# A helical minibinder against a ferritin-like protein

The target, a ferritin-like domain-containing protein from Jatrophihabitans sp.: MGDEDMDVEAVRKQLSVAVSQQLGSMVSLTVLAGSLRGAAYVGLKLRLREFAVAEVTDTERLVEMFCALGGQLQPMEVPPPPSTDSATALKEFIERDKQVMASLHAVIPHSGQEPQSEALEHLVEHVLLRKQEQLDFLLLAQD

The starting minibinder, 64 residues long: SSEDEELKKDIKLVKKLIKYLKKELKELEENSGPGDKSSKNMQKITKKEIKELEEVFKELKKEQ

Modelled complex:
Amino acid sequence: MGDEDMDVEAVRKQLSVAVSQQLGSMVSLTVLAGSLRGAAYVGLKLRLREFAVAEVTDTERLVEMFCALGGQLQPMEVPPPPSTDSATALKEFIERDKQVMASLHAVIPHSGQEPQSEALEHLVEHVLLRKQEQLDFLLLAQD
Amino acid sequence: SSEDEELKKDIKLVKKLIKYLKKELKELEENSGPGDKSSKNMQKITKKEIKELEEVFKELKKEQ
């Protein structure tokens, strides 16, 4: 249930968390594309590269919306390096990215019904859909 | 042994990925038109992924 107008302060706070996590996800995908090892995983690296490129575009749009709403970017943290075990590295990424998805989803209840809120919701839902598609593919490599 | 079990897991994963990617490629080919550059690029990437995985599958089967 939304208010007539966006709760801008709440959106700004929640989107700040989501943007920080999304930046980490983008870096983590890039690192995985370069670092994943094992004969069975070599084919995944091309797909991971494509995922990382798509995340760059989504991250840029999220940052643009955040700044337009008066958000101020926080210092960026570098994600920890992935496990040297490929299955573990993928599992760790999947679990972190589920948390990013939860943070993105938590933005939506604070939006309103005005055009800017519709744009925010559309953007967040687009990013969520892309992340779900990526996770569904990566889950093929899990038991 | 742990080594034999790992080989079996690798073969199973590679087969699963090949099957998935071939299905994705078929859908891309059926749903794209001549001017869809994004679809053509993804088809090219997917074909390359399948080729690489088929070579990996061949090598893994030699060890089995």
């Amino acid at each position: 249930m939304g208010d007539e107008d966006m709760d801008v302060e709440a959106v700004r706070k929640q989107l700040s968390v989501a943007v920080s996590q999304q930046l980490g996800s983008m870096v983590s995908l890039t690192v995985l594309a370069g670092s994943l090892r094992g004969a069975a995983y070599v084919g995944l690296k091309l797909r991971l590269r494509e995922f990382a490129v798509a995340e760059v575009t989504d991250t840029e749009r999220l940052v643009e919306m955040f700044c337009a709403l008066g958000g101020q970017l926080q210092p960026m943290e570098v994600p920890p390096p992935p496990s040297t075990d490929s299955a573990t590295a993928l599992k760790e990424f999947i679990e972190r990215d589920k948390q990013v998805m939860a943070s993105l989803h938590a933005v939506i209840p604070h939006s309103g019904q005005e055009p800017q809120s519709e744009a925010l919701e559309h953007l967040v839902e687009h990013v969520l859909l892309r992340k779900q598609e990526q996770l569904d593919f990566l889950l093929l490599a899990q038991d | 042994s742990s080594e034999d079990e790992e080989l079996k897991k690798d073969i199973k994963l590679v087969k699963k990925l090949i099957k998935y990617l071939k299905k994705e490629l078929k859908e891309l080919e059926e749903n794209s038109g001549p001017g869809d550059k994004s679809s053509k690029n993804m088809q090219k990437i997917t074909k390359k992924e399948i080729k690489e995985l088929e070579e990996v599958f061949k090598e893994l089967k030699k060890e089995q």

The site has two parts. One helical stretch of the target runs from Ala39 to Glu50, with small and hydrophobic residues followed by the charged Arg47 and Glu50. Another supplies Phe137, Leu140 and Ala141, with Asp143 in the adjoining loop. Binder helix 1 touches both parts through residues from Asp10 to Glu24, while helix 2 lies along the first.

All structures and outcomes here are computed, with the effect of each mutation inferred from a predicted complex rather than measured. Each trial is made from, and compared with, the working design, meaning the best design so far.

## Helix 1 and the hydrophobic surface

Trial 1 models tyrosine 20 to methionine, which appears to impair binding. The binder's Tyr20 rests against the target's Phe137 and Leu140, and with methionine the binder cannot be placed reliably. In this setting the broad aromatic ring may supply packing that a flexible chain does not replace. Tyrosine stays.

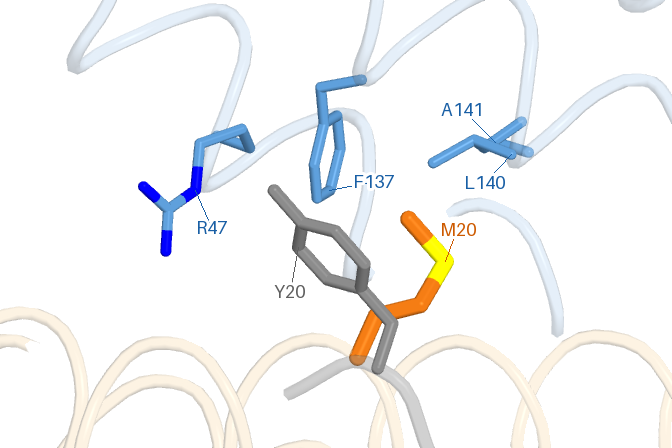
Tyrosine 20 (gray) to methionine (orange), with the target's Arg47, Phe137, Leu140 and Ala141 in blue. Throughout, dashed lines are the polar contacts of just the one model drawn; a bond that most other predictions lack is treated as absent in the text.

In trial 2, the leucine 13 to methionine variant shows essentially unchanged predicted binding. Both hydrophobic side chains touch the target's Ala40, Tyr41 and Ala141. Elsewhere, binder Leu21 gains packing against target Phe137, while binder Lys16 loses its packing against target Leu140. The exchange looks even, and leucine is retained.

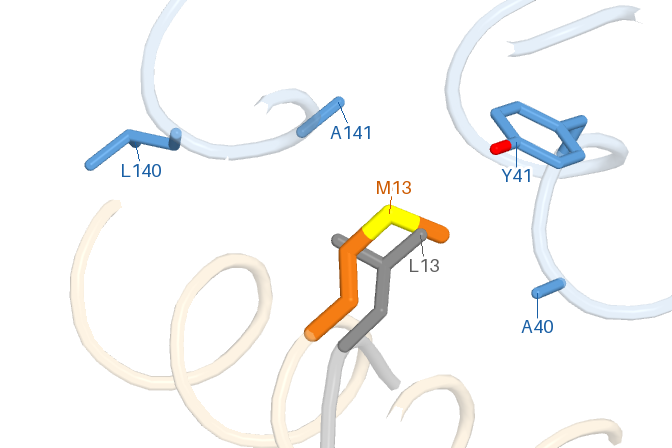
Leucine 13 to methionine, beside the target's Ala40, Tyr41, Leu140 and Ala141.

## Helix 2 and the charged patch

With asparagine 41 changed to lysine and glutamate 49 to isoleucine in trial 3, the binder's hold is predicted to loosen. Asn41 only grazes the target's Glu50, but Glu49 lies against the target's Leu46 and Arg47, forming a salt bridge with that arginine and a hydrogen bond to its backbone. Isoleucine can form neither bond, although this trial cannot separate the mutations. The variant has no dependable modeled position and is dropped.

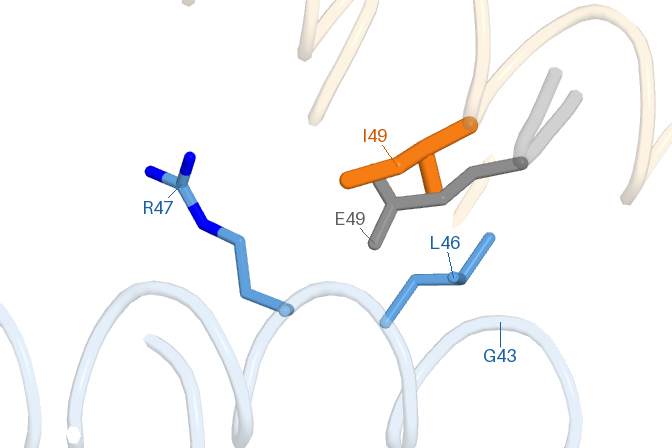
Glutamate 49 to isoleucine, near the target's Gly43, Leu46 and Arg47.

For trial 4, methionine 42 to lysine, predicted affinity improves on the working design. Met42 hardly reaches the target's Arg47, Lys42 has no lasting target contact, and binder Lys16 loses its packing against target Leu140. These contacts do not explain the gain. Lys42 is carried forward.

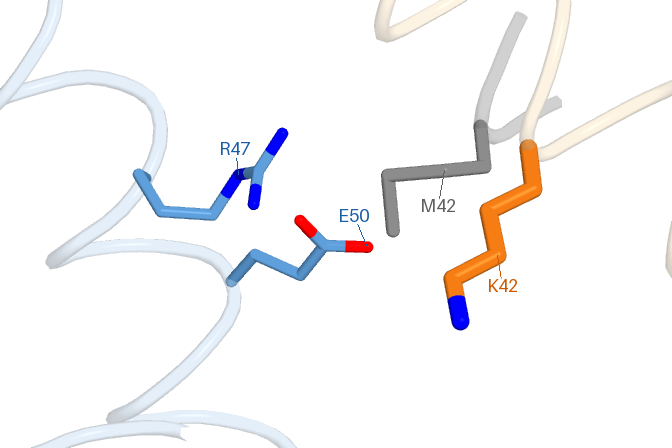
Methionine 42 to lysine, with the target's Arg47 and Glu50.

## The middle of helix 1

In trial 5, the leucine 13 to isoleucine variant is predicted to bind about as strongly as the working design. Isoleucine branches closer to the backbone, and it keeps the target's Ala40 and Ala141 as partners while losing Tyr41. The position seems to accept several hydrophobic shapes. Leu13 remains.

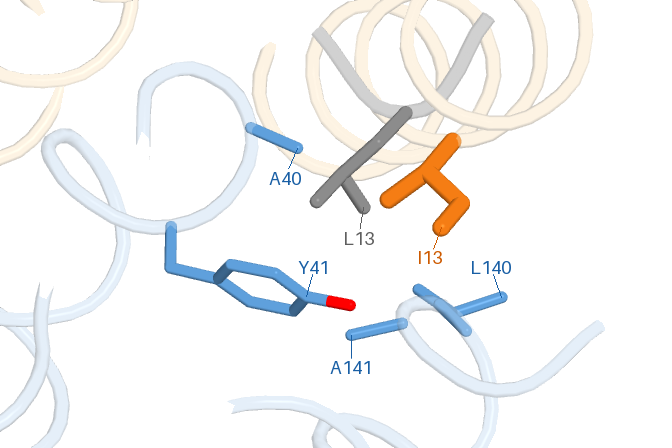
Leucine 13 to isoleucine, among the target's Ala40, Tyr41, Leu140 and Ala141.

Trial 6 models lysine 16 to methionine, and it appears to weaken binding. Lys16 donates a hydrogen bond to the backbone of the target's Leu140, which a methionine side chain cannot do. That bond may matter to the design as it stands, though the variant's complex is too uncertain to confirm this. The mutation is set aside.

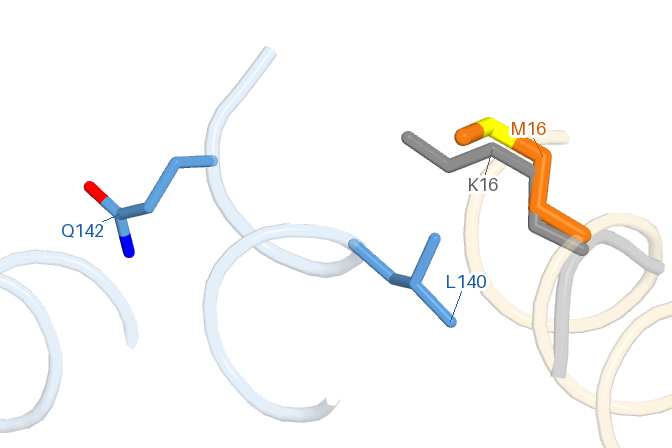
Lysine 16 to methionine, next to the target's Leu140 and Gln142.

The lysine 16 to arginine variant of trial 7 shows much the same computed binding. Arginine preserves the hydrogen bond to the target's Leu140 backbone and adds a salt bridge to its Asp143. A salt bridge competes with water for both partners, which may be why it brings no clear benefit here. Arginine is not adopted.

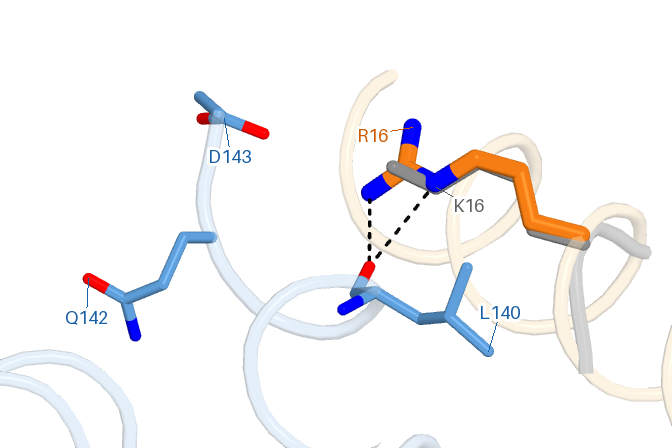
Lysine 16 to arginine, with the target's Leu140, Gln142 and Asp143.

When trial 8 changes lysine 16 to threonine and leucine 21 to phenylalanine, the binder's hold is expected to tighten. Thr16 trades the backbone hydrogen bond for packing against the target's Leu140. Where Leu21 only brushes the target's Arg47 and Phe137, Phe21 settles against both and against Gly43, which binder Leu17 now touches too.

Glycine has no side chain and leaves a hollow on a helix surface, so a large ring may fill that space well. Neither mutation is tested alone, however, so the credit belongs to the pair. Both enter the working design.

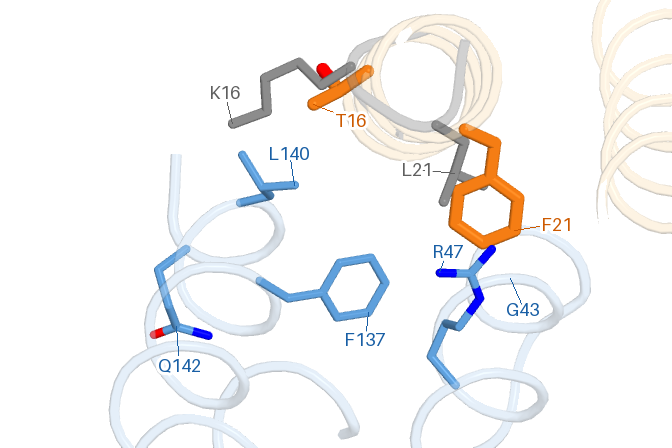
Leucine 21 to phenylalanine and lysine 16 to threonine, with the target's Gly43, Arg47, Phe137 and Leu140.

## Helix 2 along Gly43 and Leu46 of the target

For trial 9, glutamate 49 to isoleucine alone, predicted affinity declines. Isoleucine still touches the target's Leu46, and it removes a negative charge close to the target's Glu50, but the salt bridge to Arg47 disappears. That loss seems to outweigh both the relief of repulsion and new packing between binder Leu13 and target Leu44. Glu49 stays.

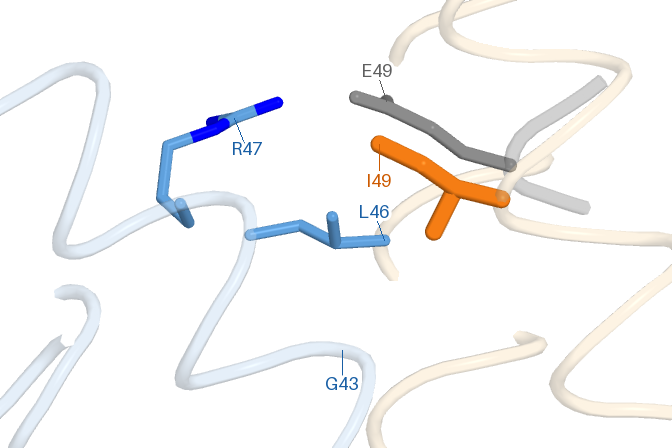
Glutamate 49 to isoleucine, beside the target's Gly43, Leu46 and Arg47.

In trial 10, the leucine 53 to histidine variant is predicted to bind less strongly than the working design. Leu53 only skims the target's Val42 and Gly43. Histidine sits against Gly43, while binder Leu17 loses its contact there and binder Glu49 is no longer close to target Glu50. The more polar ring may displace better packing by helix 1, and it is not kept.

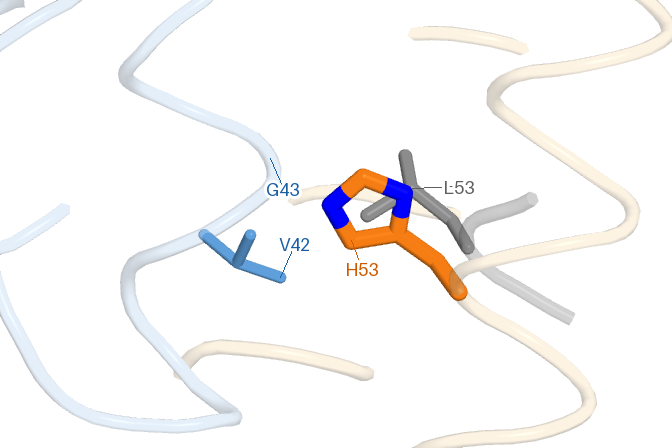
Leucine 53 to histidine, with the target's Val42 and Gly43.

## Across both binder helices

Trial 11 models leucine 13 to glutamate together with phenylalanine 21 to isoleucine, and the pair appears to impair binding severely. No trustworthy arrangement of the complex emerges. Glutamate would put a charge against the target's Ala40, Tyr41 and Ala141, and isoleucine would remove the ring lying against its Gly43, Arg47 and Phe137. Either could be costly, and both are discarded.

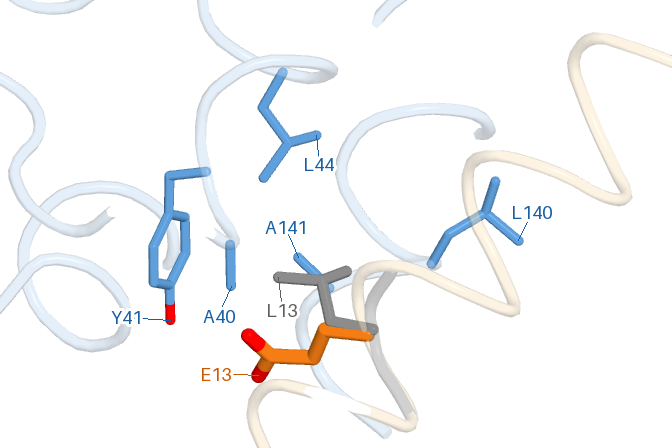
Leucine 13 to glutamate, overlaid on the earlier design's pose, with the target's Ala40, Tyr41, Leu44 and Ala141.

The glutamate 52 to arginine variant of trial 12 shows poorer predicted binding. Glu52 scarcely meets the target's Val42 and Leu46, whereas arginine packs against Val42. Meanwhile the target's Arg47 loses both its packing with binder Phe21 and its salt bridge with binder Glu49. The local gain seems to cost more valuable contacts elsewhere, so Glu52 remains.

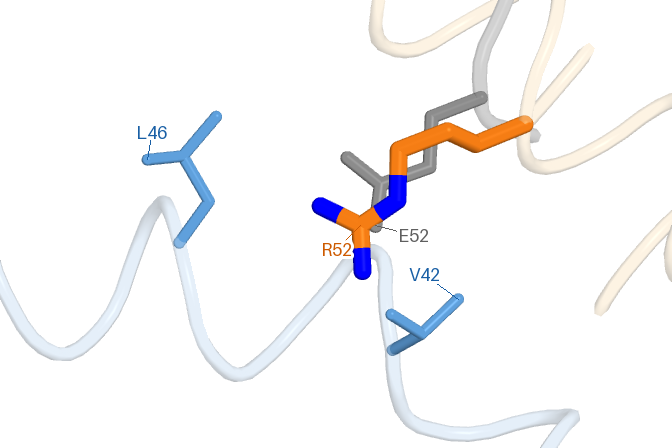
Glutamate 52 to arginine, near the target's Val42 and Leu46.

## The ends of the helix 1 contact strip

With aspartate 10 changed to glycine and leucine 13 to methionine in trial 13, the modeled hold loosens greatly. Both original residues touch the target's Ala40, Leu13 also meets its Tyr41 and Ala141, and the variant cannot be positioned with confidence. Suspicion falls on glycine, which tends to destabilize helices, because Met13 is tolerated in trial 2, although in a different background. Neither mutation is kept.

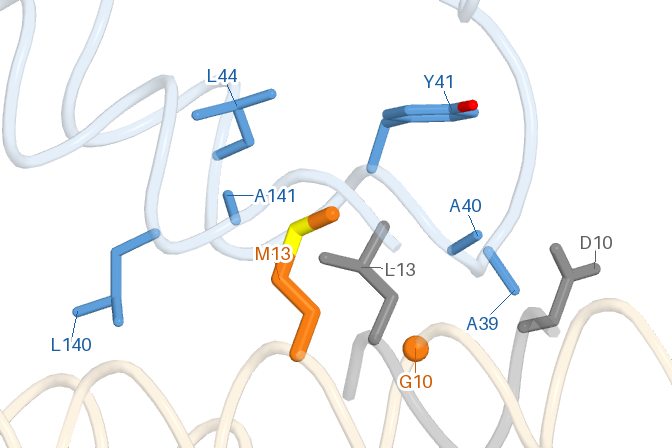
Leucine 13 to methionine and aspartate 10 to glycine, with the target's Ala39, Ala40, Tyr41 and Ala141.

For trial 14, aspartate 10 to isoleucine, computed affinity falls far below that of the working design. Asp10 simply rests against the target's Ala40, yet with isoleucine the whole placement becomes uncertain. So modest a contact does not account for so large a loss. Asp10 stays.

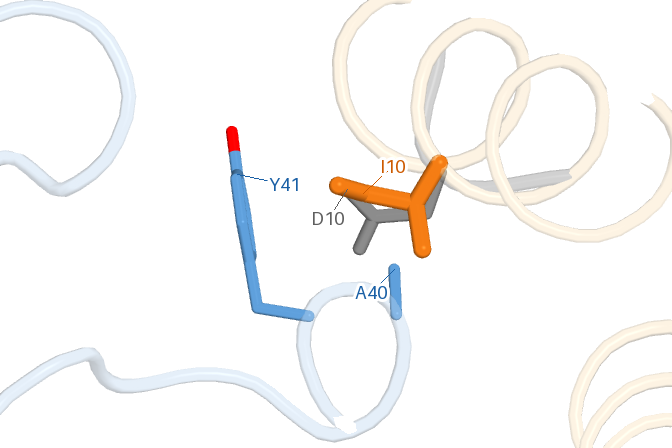
Aspartate 10 to isoleucine, overlaid on the earlier design's pose, with the target's Ala40 and Tyr41.

In trial 15, the glutamate 24 to alanine variant is expected to bind less strongly. Glu24 forms a salt bridge with the target's Arg47, while the short, uncharged alanine finds no stable partner. Together with trial 9, this suggests that Arg47 is best met by acidic residues from both binder helices. Glu24 is retained.

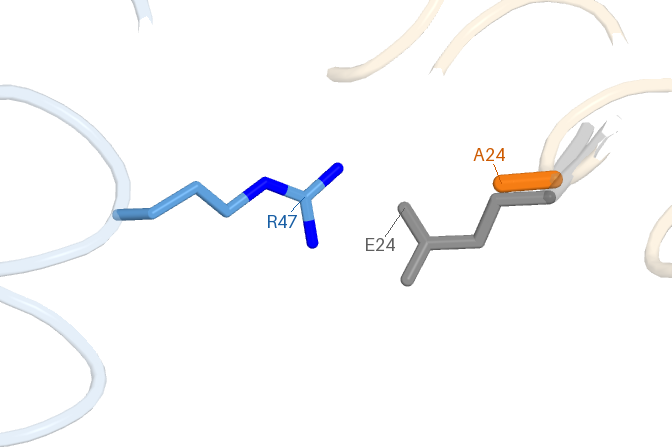
Glutamate 24 to alanine, with the target's Arg47.

Trial 16 models aspartate 10 to valine, which appears to weaken binding sharply. The contact with the target's Ala40 gives way to a complex too uncertain to interpret. Like isoleucine, valine is nonpolar and branches near the backbone, and either feature may suit this position poorly. The working design is unchanged.

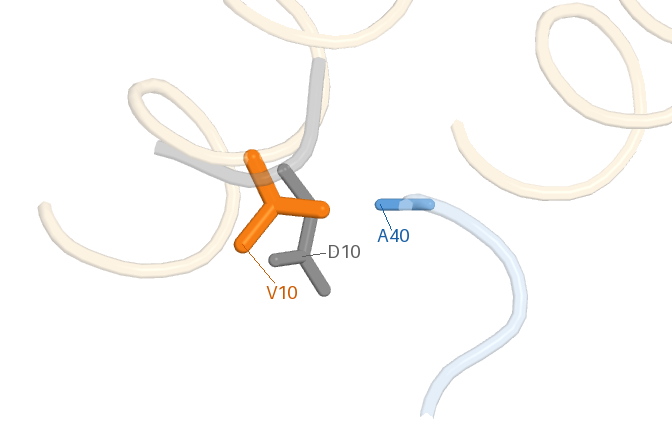
Aspartate 10 to valine, overlaid on the earlier design's pose, with the target's Ala40.

The trial 17 variant, aspartate 10 to leucine with glutamate 24 to tryptophan, shows far poorer predicted binding. It replaces the aspartate beside the target's Ala40, removes a salt-bridge partner of its Arg47, and yields no reliable complex. Other replacements at each position also fare worse, so both mutations may contribute. Neither is carried forward.

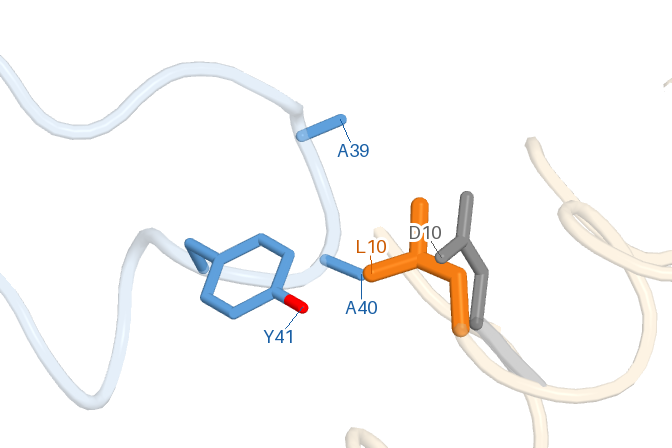
Aspartate 10 to leucine, overlaid on the earlier design's pose, with the target's Ala39, Ala40 and Tyr41.

## Helix 1 beside Phe137 of the target

Once trial 18 changes phenylalanine 21 to glutamate, the binder's hold is predicted to loosen drastically. The ring against the target's Gly43, Arg47 and Phe137 is gone, and the binder has no well-defined placement. Although glutamate could in principle pair with Arg47, this position seems to need nonpolar bulk. Phe21 stays.

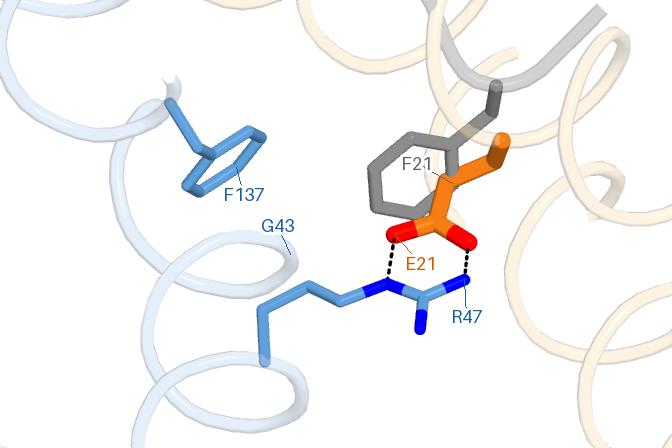
Phenylalanine 21 to glutamate, among the target's Gly43, Arg47 and Phe137.

For trial 19, tyrosine 20 to methionine, predicted affinity rises far above that of the working design. Methionine keeps tyrosine's contacts with the target's Phe137 and Leu140 and also reaches Ala141. Binder Lys12 gains a hydrogen bond to the backbone of target Asp143, and binder Leu13 gains packing against target Leu44. Binder Thr16 shifts from target Leu140 to Ala141, while binder Phe21 leaves target Phe137. Met20 is kept.

The same mutation fares worse in trial 1, before Lys42, Thr16 and Phe21 are present. One reading is that, in the new background, the slimmer methionine lets helix 1 settle into a better fit.

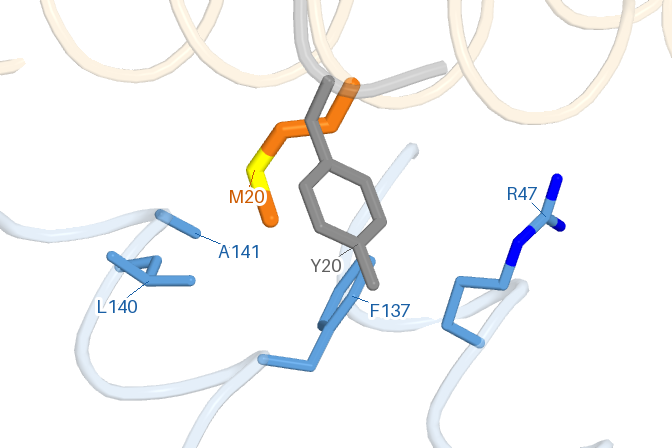
Tyrosine 20 to methionine, with the target's Arg47, Phe137, Leu140 and Ala141.

## The whole interface

The best design overall comes from trial 19 and differs from the start by Thr16, Met20, Phe21 and Lys42. Its interface is modeled with confidence, and it is predicted to bind far better than the starting design.

Its sequence: SSEDEELKKDIKLVKTLIKMFKKELKELEENSGPGDKSSKNKQKITKKEIKELEEVFKELKKEQ

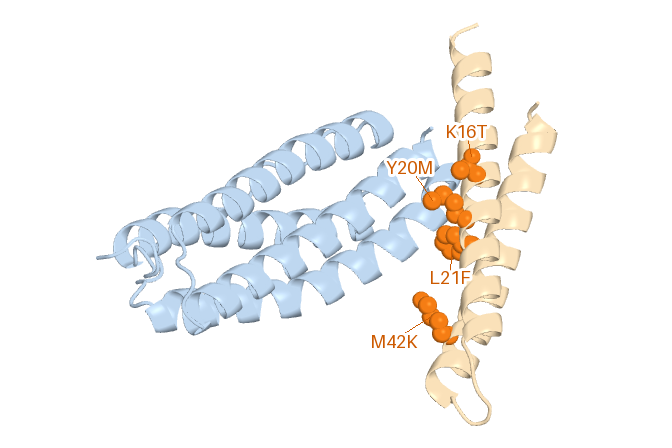
The final complex, with the target in pale blue, the binder in pale orange and the side chains that differ from the start as orange spheres.

The predictions favor a hydrophobic strip on binder helix 1, made of Leu13, Val14, Leu17, Met20 and Phe21, covering the target's Ala40, Gly43, Leu44, Phe137, Leu140 and Ala141. Binder position 13 tolerates leucine, isoleucine or methionine in the backgrounds tested. An aromatic residue at 21 is favored together with threonine at 16, and methionine at 20 is favored in the design that already has these and Lys42.

Around this strip, the predictions favor glutamates at binder positions 24 and 49 to pair with the target's Arg47. They also favor lysine at 42, which in the final model bridges to the target's Glu50 despite lying near Arg47, and aspartate at 10 over every replacement tried.

They disfavor branched nonpolar residues at binder position 10, a negative charge within the hydrophobic strip, and arginine at 52 or histidine at 53, where a new contact comes with the loss of others. Each preference holds in its context, so a rejected mutation can deserve another trial once its neighbors have changed.